Mutations in a computed minibinder against a MerR HTH family regulatory protein

The target is a MerR HTH family regulatory protein from Parafilimonas, possibly one domain of it.

Target sequence: MENKNLVPAMVCCEHYKIELSFIHSLEQYGFIKTVRVDADEFLEEDELQTLEKFIRMHYELDINMQGIEAINFLLERVQNMKNEIAHLRSRLNVYETKSFHDNL

Starting binder, 80 residues: NDDDEDDEILVQAILDLLKDFDDPPLIEAMMEELFEPLDDADLAKRLLDRYIENNPDADSSFIRRLRKAYERFLERKKAQ

Modelled complex:
């Protein structure tokens, strides 16, 4: 578990041309997780796609942390609605099959 | 068909959620981020078109940015 691919946060900052304070803000809001090994700070490799999305929101669209919070809330709501629709549709298919057999 | 009815329910629900926001850069970001979980070019276009239809007084440069966000999604989807 602790042997996942880790990328130093400073390397991410140099690669993406961002400030370390931005990564710390994302961590404080709970939008991204960092891993500390001794005195050094790392991101798991699978967090990089998420970081890239937040970089675009903040640096390209000038969206602050409250705005990112609102976007994440909206995305969560949409995913929950998709799941509920799929769940209700599955239950209706079962009900319709049982009703057809019962009414023969 | 049942898939088209589910799609319409989802699109309308998203449009209702977007009504709570009045900041063009934020709405642009929300729309573009919403295209990813939809992952369906026709459904994403329906959302965009309905938003534009529901906001006839919206600034034309803002609407152009929304259309460009949809075009970026199409380009990303083609790269998959």
């Amino acid at each position: 578990m602790e042997n996942k691919n880790l990328v130093p946060a400073m390397v991410c900052c140099e690669h993406y041309k961002i400030e370390l304070s931005f990564i710390h803000s994302l961590e404080q809001y709970g939008f991204i997780k960092t891993v500390r090994v001794d005195a050094d700070e790392f991101l798991e490799e699978d967090e990089l796609q998420t970081l890239e999305k937040f970089i675009r929101m903040h640096y390209e669209l000038d969206i602050n942390m409250q705005g990112i919070e609102a976007i994440n809330f909206l995305l969560e709501r949409v995913q929950n609605m998709k799941n509920e629709i799929a769940h209700l549709r599955s239950r209706l298919n079962v009900y319709e099959t049982k009703s057809f057999h019962d009414n023969l | 068909n049942d898939d088209d009815e589910d799609d319409e329910i989802l699109v309308q629900a998203i449009l209702d959620l977007l009504k709570d926001f009045d900041d063009p850069p934020l709405i642009e970001a929300m729309m573009e981020e919403l295209f990813e979980p939809l992952d369906d070019a026709d459904l994403a276009k329906r959302l965009l078109d309905r938003y534009i239809e529901n906001n006839p007084d919206a600034d034309s440069s803002f609407i152009r940015r929304l259309r460009k966000a949809y075009e970026r999604f199409l380009e990303r989807k083609k790269a998959q």

The structures here are models, and every statement about better or worse binding rests on computed scores, not on experiments.

The first design carried E32->W. E32, on the binder's helix 2, formed a salt bridge with the target's R56. Judged against the baseline, here the starting binder, the mutation was predicted to confer diminished binding to the target. W32 still lay against R56, but a neutral ring cannot replace a carboxylate's charge pairing with arginine, which probably explains the loss. E32 stayed.

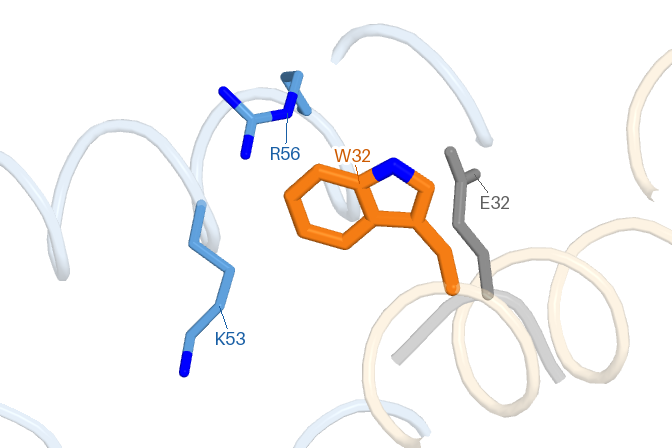
Close-up of E32->W, with the old side chain in gray, the new one in orange and the target's K53 and R56 in blue. Only one of the repeated predictions is pictured each time, with dashes for its possible hydrogen bonds; the discussion ignores those that don't recur across predictions.

The next design combined D2->P/F21->Y/D59->P. On helix 1, D2 made only slight contact with the target's R89; F21, in a loop, grazed the target's A70; D59, in another loop, touched nothing steadily. Predicted binding of this binder to the target, given the three mutations together, rose, and all three were carried into the baseline. P2 now rested against R89, and the unchanged P25 reached the target's L61, while Y21 and P59 had no steady contact. The small contact gains may have helped, but the credit cannot be divided.

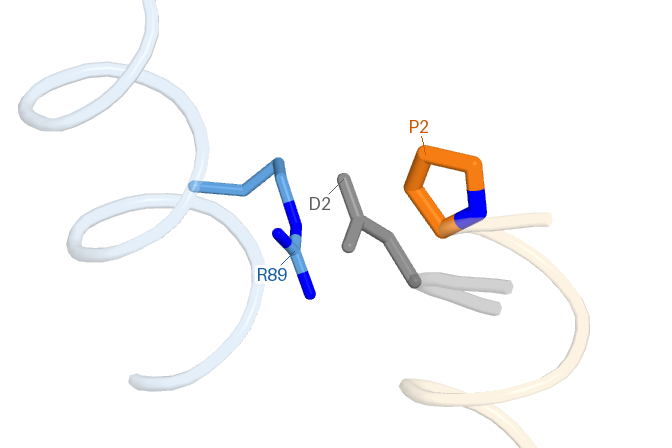
Close-up of D2->P beside the target's R89.

A13->I came next, alone. A13 sat on helix 1 against the target's M81. Relative to the baseline, target engagement was predicted to be reduced. I13 touched the same methionine, so the contacts do not explain the drop; the larger side chain may have been crowded there. A13 was kept.

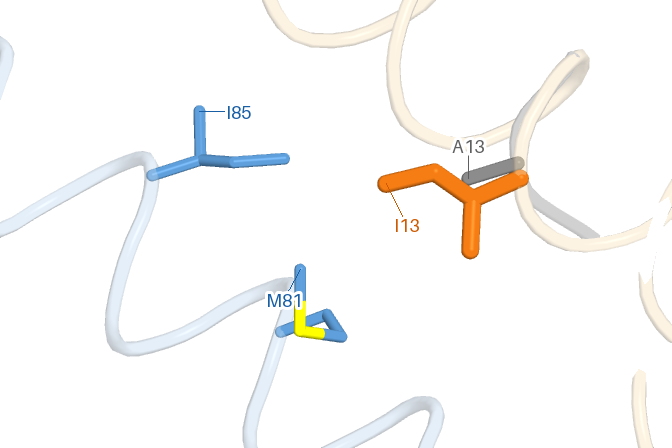
Close-up of A13->I with the target's M81 and I85.

Then came D6->N/L34->I/R65->P/R72->L. D6, on helix 1, lay against the target's I85 and paired with its R89; L34, on helix 2, covered L74, L75 and V78. On helix 4, R65 brushed L61, and R72 sat near R56, a like charge. Per the model, the set probably lowered affinity for the target, and the baseline stood. N6 lost the salt bridge, I34 kept only L74, and neither helix 4 replacement held a steady contact. Lost charge pairing and lost nonpolar contact both fit the result, though the mutations were not separated.

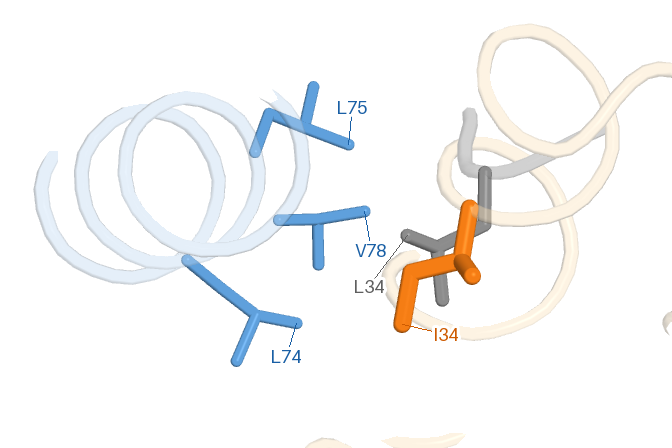
Close-up of L34->I with the target's L74, L75 and V78.

P25->M/M30->W/E33->M changed three helix 2 positions. P25 touched the target's L61; M30 filled in against A70, I71 and L74; E33 contacted K53, M57, I71 and L75 and formed a salt bridge with K53. Per the model, binding relative to the baseline moved sharply downward, and the mutations were dropped. The binder was no longer placed reliably, so no new contacts can be read. Losing the charge opposite K53 is one plausible cause among three changes.

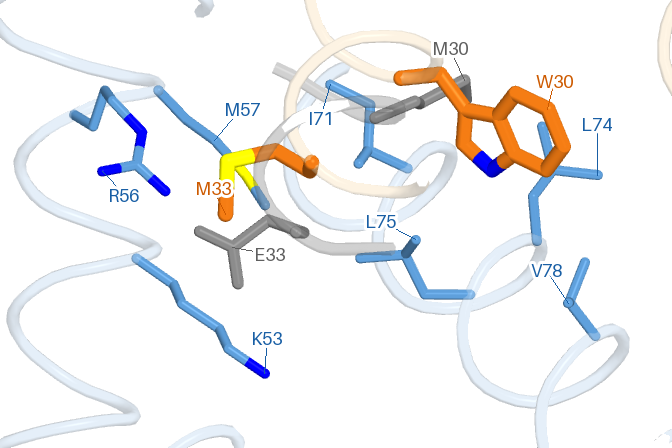
Close-up of M30->W and E33->M with the target's K53, R56, M57, I71, L74, L75 and V78.

The following design paired that same E33->M with L10->W/L26->N. L10, on helix 1, touched the target's K82 and I85, and L26, on helix 2, touched G67 and I71. Judged against the baseline, the set was predicted to confer far weaker binding to the target, and it was not kept. Again the model settled on no dependable placement. A polar N26 facing I71 and the missing charge at 33 both look unfavorable, but neither was isolated.

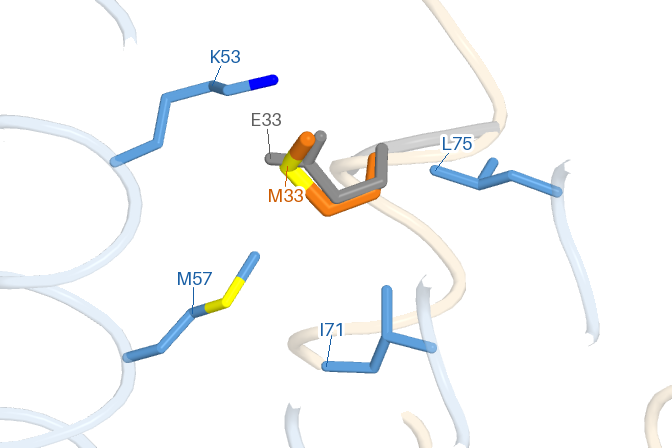
Close-up of E33->M laid onto the earlier design's pose, with the target's K53, M57, I71 and L75.

I14->M/L26->Y/E28->I/M30->Y followed. I14, on helix 1, touched the target's V78. On helix 2, L26 and M30 held the contacts already described, while E28 paired with R56 and touched L61. Predicted binding of this binder to the target, given these mutations, dropped steeply, leaving the baseline unchanged. The pose was uncertain. Two bulky aromatics and a lost negative charge could each have contributed.

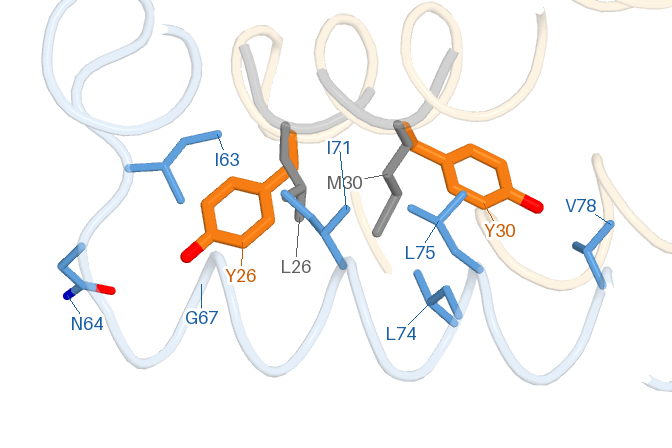
Close-up of L26->Y and M30->Y with the target's I63, N64, G67, I71, L74, L75 and V78.

P37->L was tested alone. P37, on helix 2, made a hydrogen bond through its backbone to the target's K82. Relative to the baseline, target engagement was predicted to be improved, and L37 joined the baseline. The backbone bond remained, and the leucine side chain added contacts with L75, V78 and K82, while E33 gave up I71. The extra nonpolar contact is the likely reason.

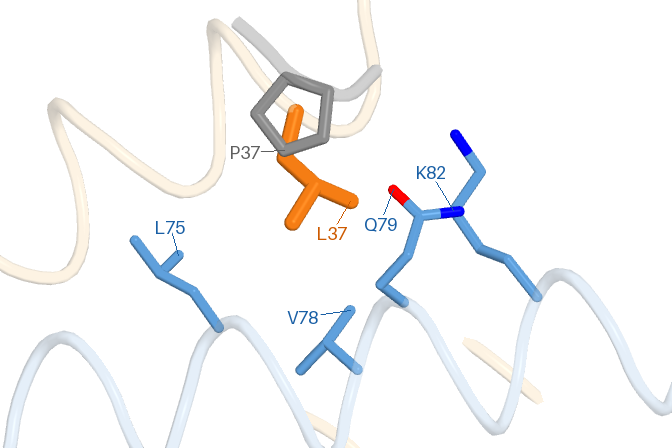
Close-up of P37->L with the target's L75, V78, Q79 and K82.

The next design held I14->M/Y21->F/L26->R. I14 still touched the target's V78, Y21 grazed A70, and L26 now contacted I63, G67 and I71. Per the model, the set probably lowered affinity for the target by a wide margin, so none was retained. No trustworthy pose emerged. A charged R26 among nonpolar target residues is a reasonable suspect, though the other two changes cloud the matter.

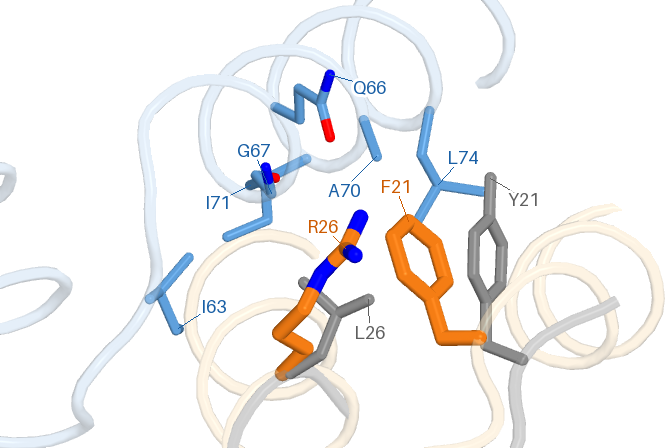
Close-up of Y21->F and L26->R laid onto the earlier design's pose, with the target's I63, Q66, G67, A70, I71 and L74.

E28->V then stood by itself. E28 formed its salt bridge with the target's R56 and touched L61. Per the model, binding after this mutation, relative to the baseline, moved downward, and E28 stayed. V28 had no steady contact with the target, and P25 also lost L61. Valine cannot pair with arginine, which likely accounts for much of the loss.

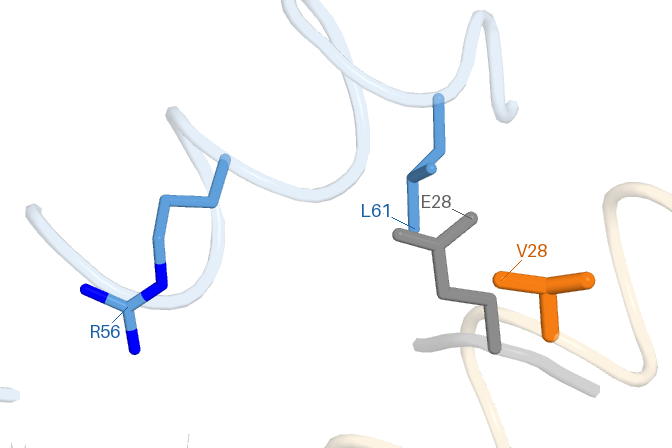
Close-up of E28->V with the target's R56 and L61.

P2->E was also a single change. In the current baseline, P2 made a backbone hydrogen bond to the target's R89. Judged against the baseline, the mutation was predicted to confer essentially no change in binding to the target, and P2 was kept. E2 retained that bond and added a salt bridge with R89, but it also came close to the target's E96. Repulsion between the two acids may have offset the gain.

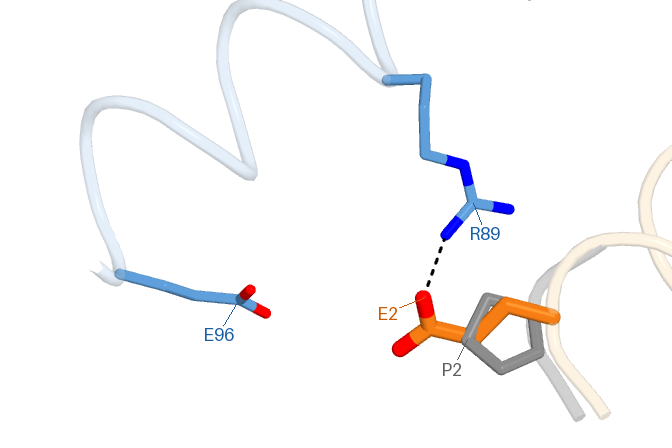
Close-up of P2->E with the target's R89 and E96.

D6->K/I9->R/L18->K/L26->A altered three positions on helix 1 and one on helix 2. D6 paired with the target's R89 and touched I85; I9 grazed I85, L18 grazed L74, and L26 lay on I63, G67 and I71. Predicted binding of this binder to the target, given the set, dropped heavily, and the baseline held. Its placement was unreliable. Three new positive charges, one of them replacing R89's acidic partner, probably suited this surface poorly.

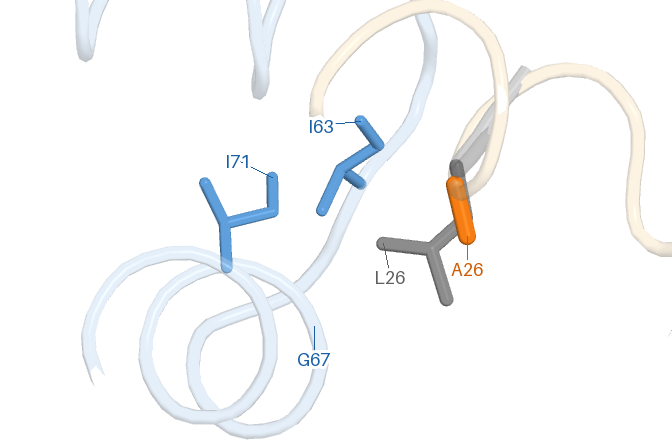
Close-up of L26->A laid onto the earlier design's pose, with the target's I63, G67 and I71.

Next was L17->V/A29->S/L37->N. L17, on helix 1, touched the target's L74 and R77; A29, on helix 2, grazed M57, L61, I63 and I71; L37 held L75, V78 and K82. Relative to the baseline, target engagement was predicted to be greatly reduced, and the mutations were discarded. The model gave no firm pose. Swapping L37 for a polar side chain may have hurt, but its share is unknown.

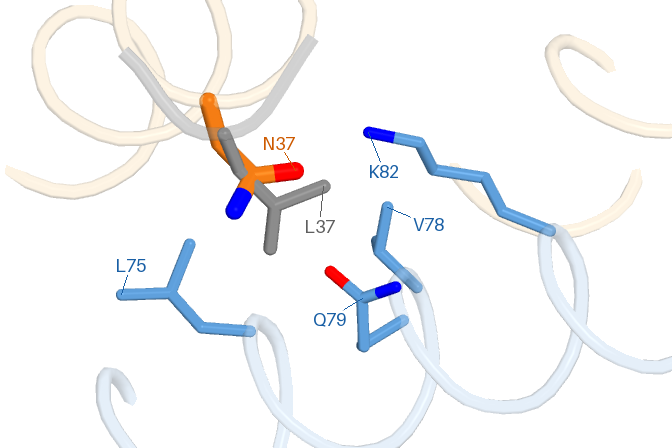
Close-up of L37->N with the target's L75, V78, Q79 and K82.

A13->G/I14->T/P25->N/L26->V came together. On helix 1, A13 touched the target's M81 and I14 touched V78; on helix 2, P25 touched L61 and L26 touched I63, G67 and I71. Per the model, the set probably boosted affinity for the target, and all four entered the baseline. G13 contacted M81 only lightly, T14 kept V78, and V26 kept I63 and I71. N25 gained a side-chain hydrogen bond to the backbone of L61, a possible contributor. Elsewhere, I9 reached I85, Y21 reached L74, and E33 regained K53.

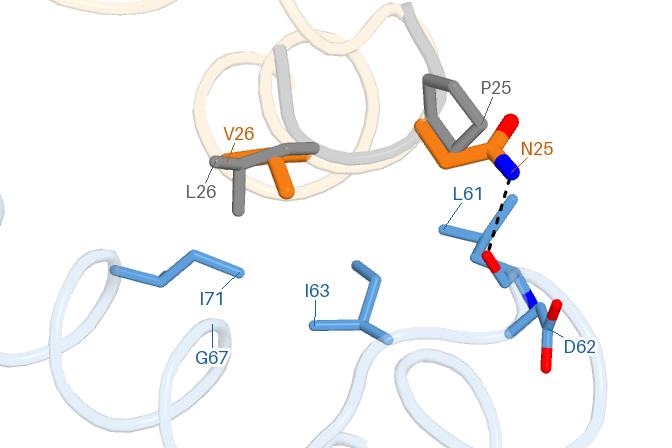
Close-up of P25->N and L26->V with the target's L61, D62, I63, G67 and I71.

L34->Q was tried alone. L34 covered the target's L74, L75 and V78. Per the model, binding after this mutation, relative to the baseline, moved far downward, and L34 stayed. Q34 kept only V78, and neighboring L37 lost its own contact with V78. A polar amide is probably a poor substitute for leucine against this nonpolar patch.

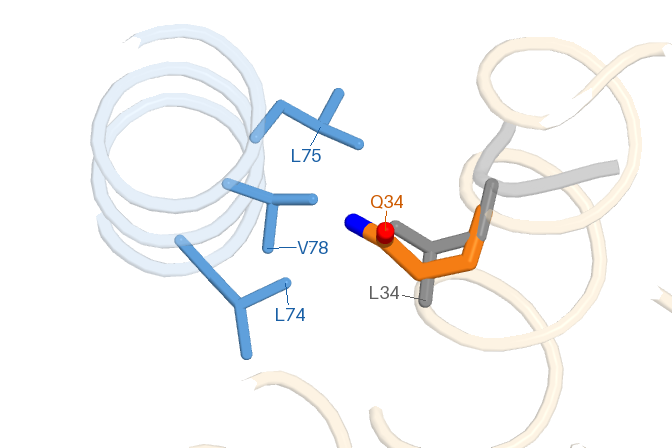
Close-up of L34->Q with the target's L74, L75 and V78.

L10->M/L18->P/N25->H/R72->H followed. L10 touched the target's M81, K82 and I85; L18 touched L74; N25 held L61; R72 lay near the like-charged R56. Judged against the baseline, the set was predicted to confer much weaker binding to the target, and it was rejected. No reliable pose remained. Proline tends to disrupt a helix, so L18->P is a likely culprit, though not a proven one.

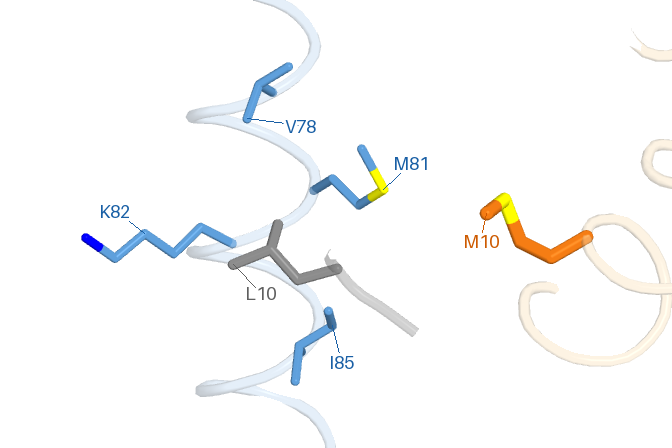
Close-up of L10->M laid onto the earlier design's pose, with the target's V78, M81, K82 and I85.

The overall best was therefore the baseline carrying D2->P, A13->G, I14->T, F21->Y, P25->N, L26->V, P37->L and D59->P, predicted to bind far better than the starting binder.

Final binder: NPDDEDDEILVQGTLDLLKDYDDPNVIEAMMEELFELLDDADLAKRLLDRYIENNPDAPSSFIRRLRKAYERFLERKKAQ

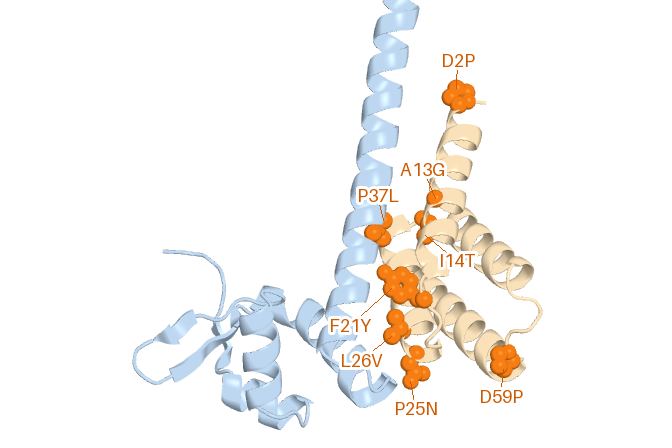
The whole final complex, target in pale blue and binder in pale orange, with side chains that differ from the start shown as orange spheres.

For this target, the predictions favor a nonpolar center flanked by acids. On the binder's helix 2, L34 and L37 cover the target's L75 and V78, and both want a nonpolar side chain: the single changes L34->Q and P37->L support this most directly. M30 meets A70, I71 and L74; its aromatic replacements appeared only in failing sets, so caution there is provisional. At 26, valine was accepted within a favorable set, whereas N, Y, R and A all sat in sets that fared far worse.

Around that center, the target's basic residues favor acidic partners. E28 and E32 serve R56, and each lost predicted binding when replaced alone by a neutral residue. E33 opposite K53, and D6 opposite R89, look similar, but were tested only in combinations. More acid is not always better, since E2 gained nothing near the target's E96. On helix 1, position 13 favors a small residue over isoleucine, and L10 and L18 are best left alone until tested singly. The predictions advise against removing the acids facing R56, placing polar groups at 34, or adding positive charge to helix 1.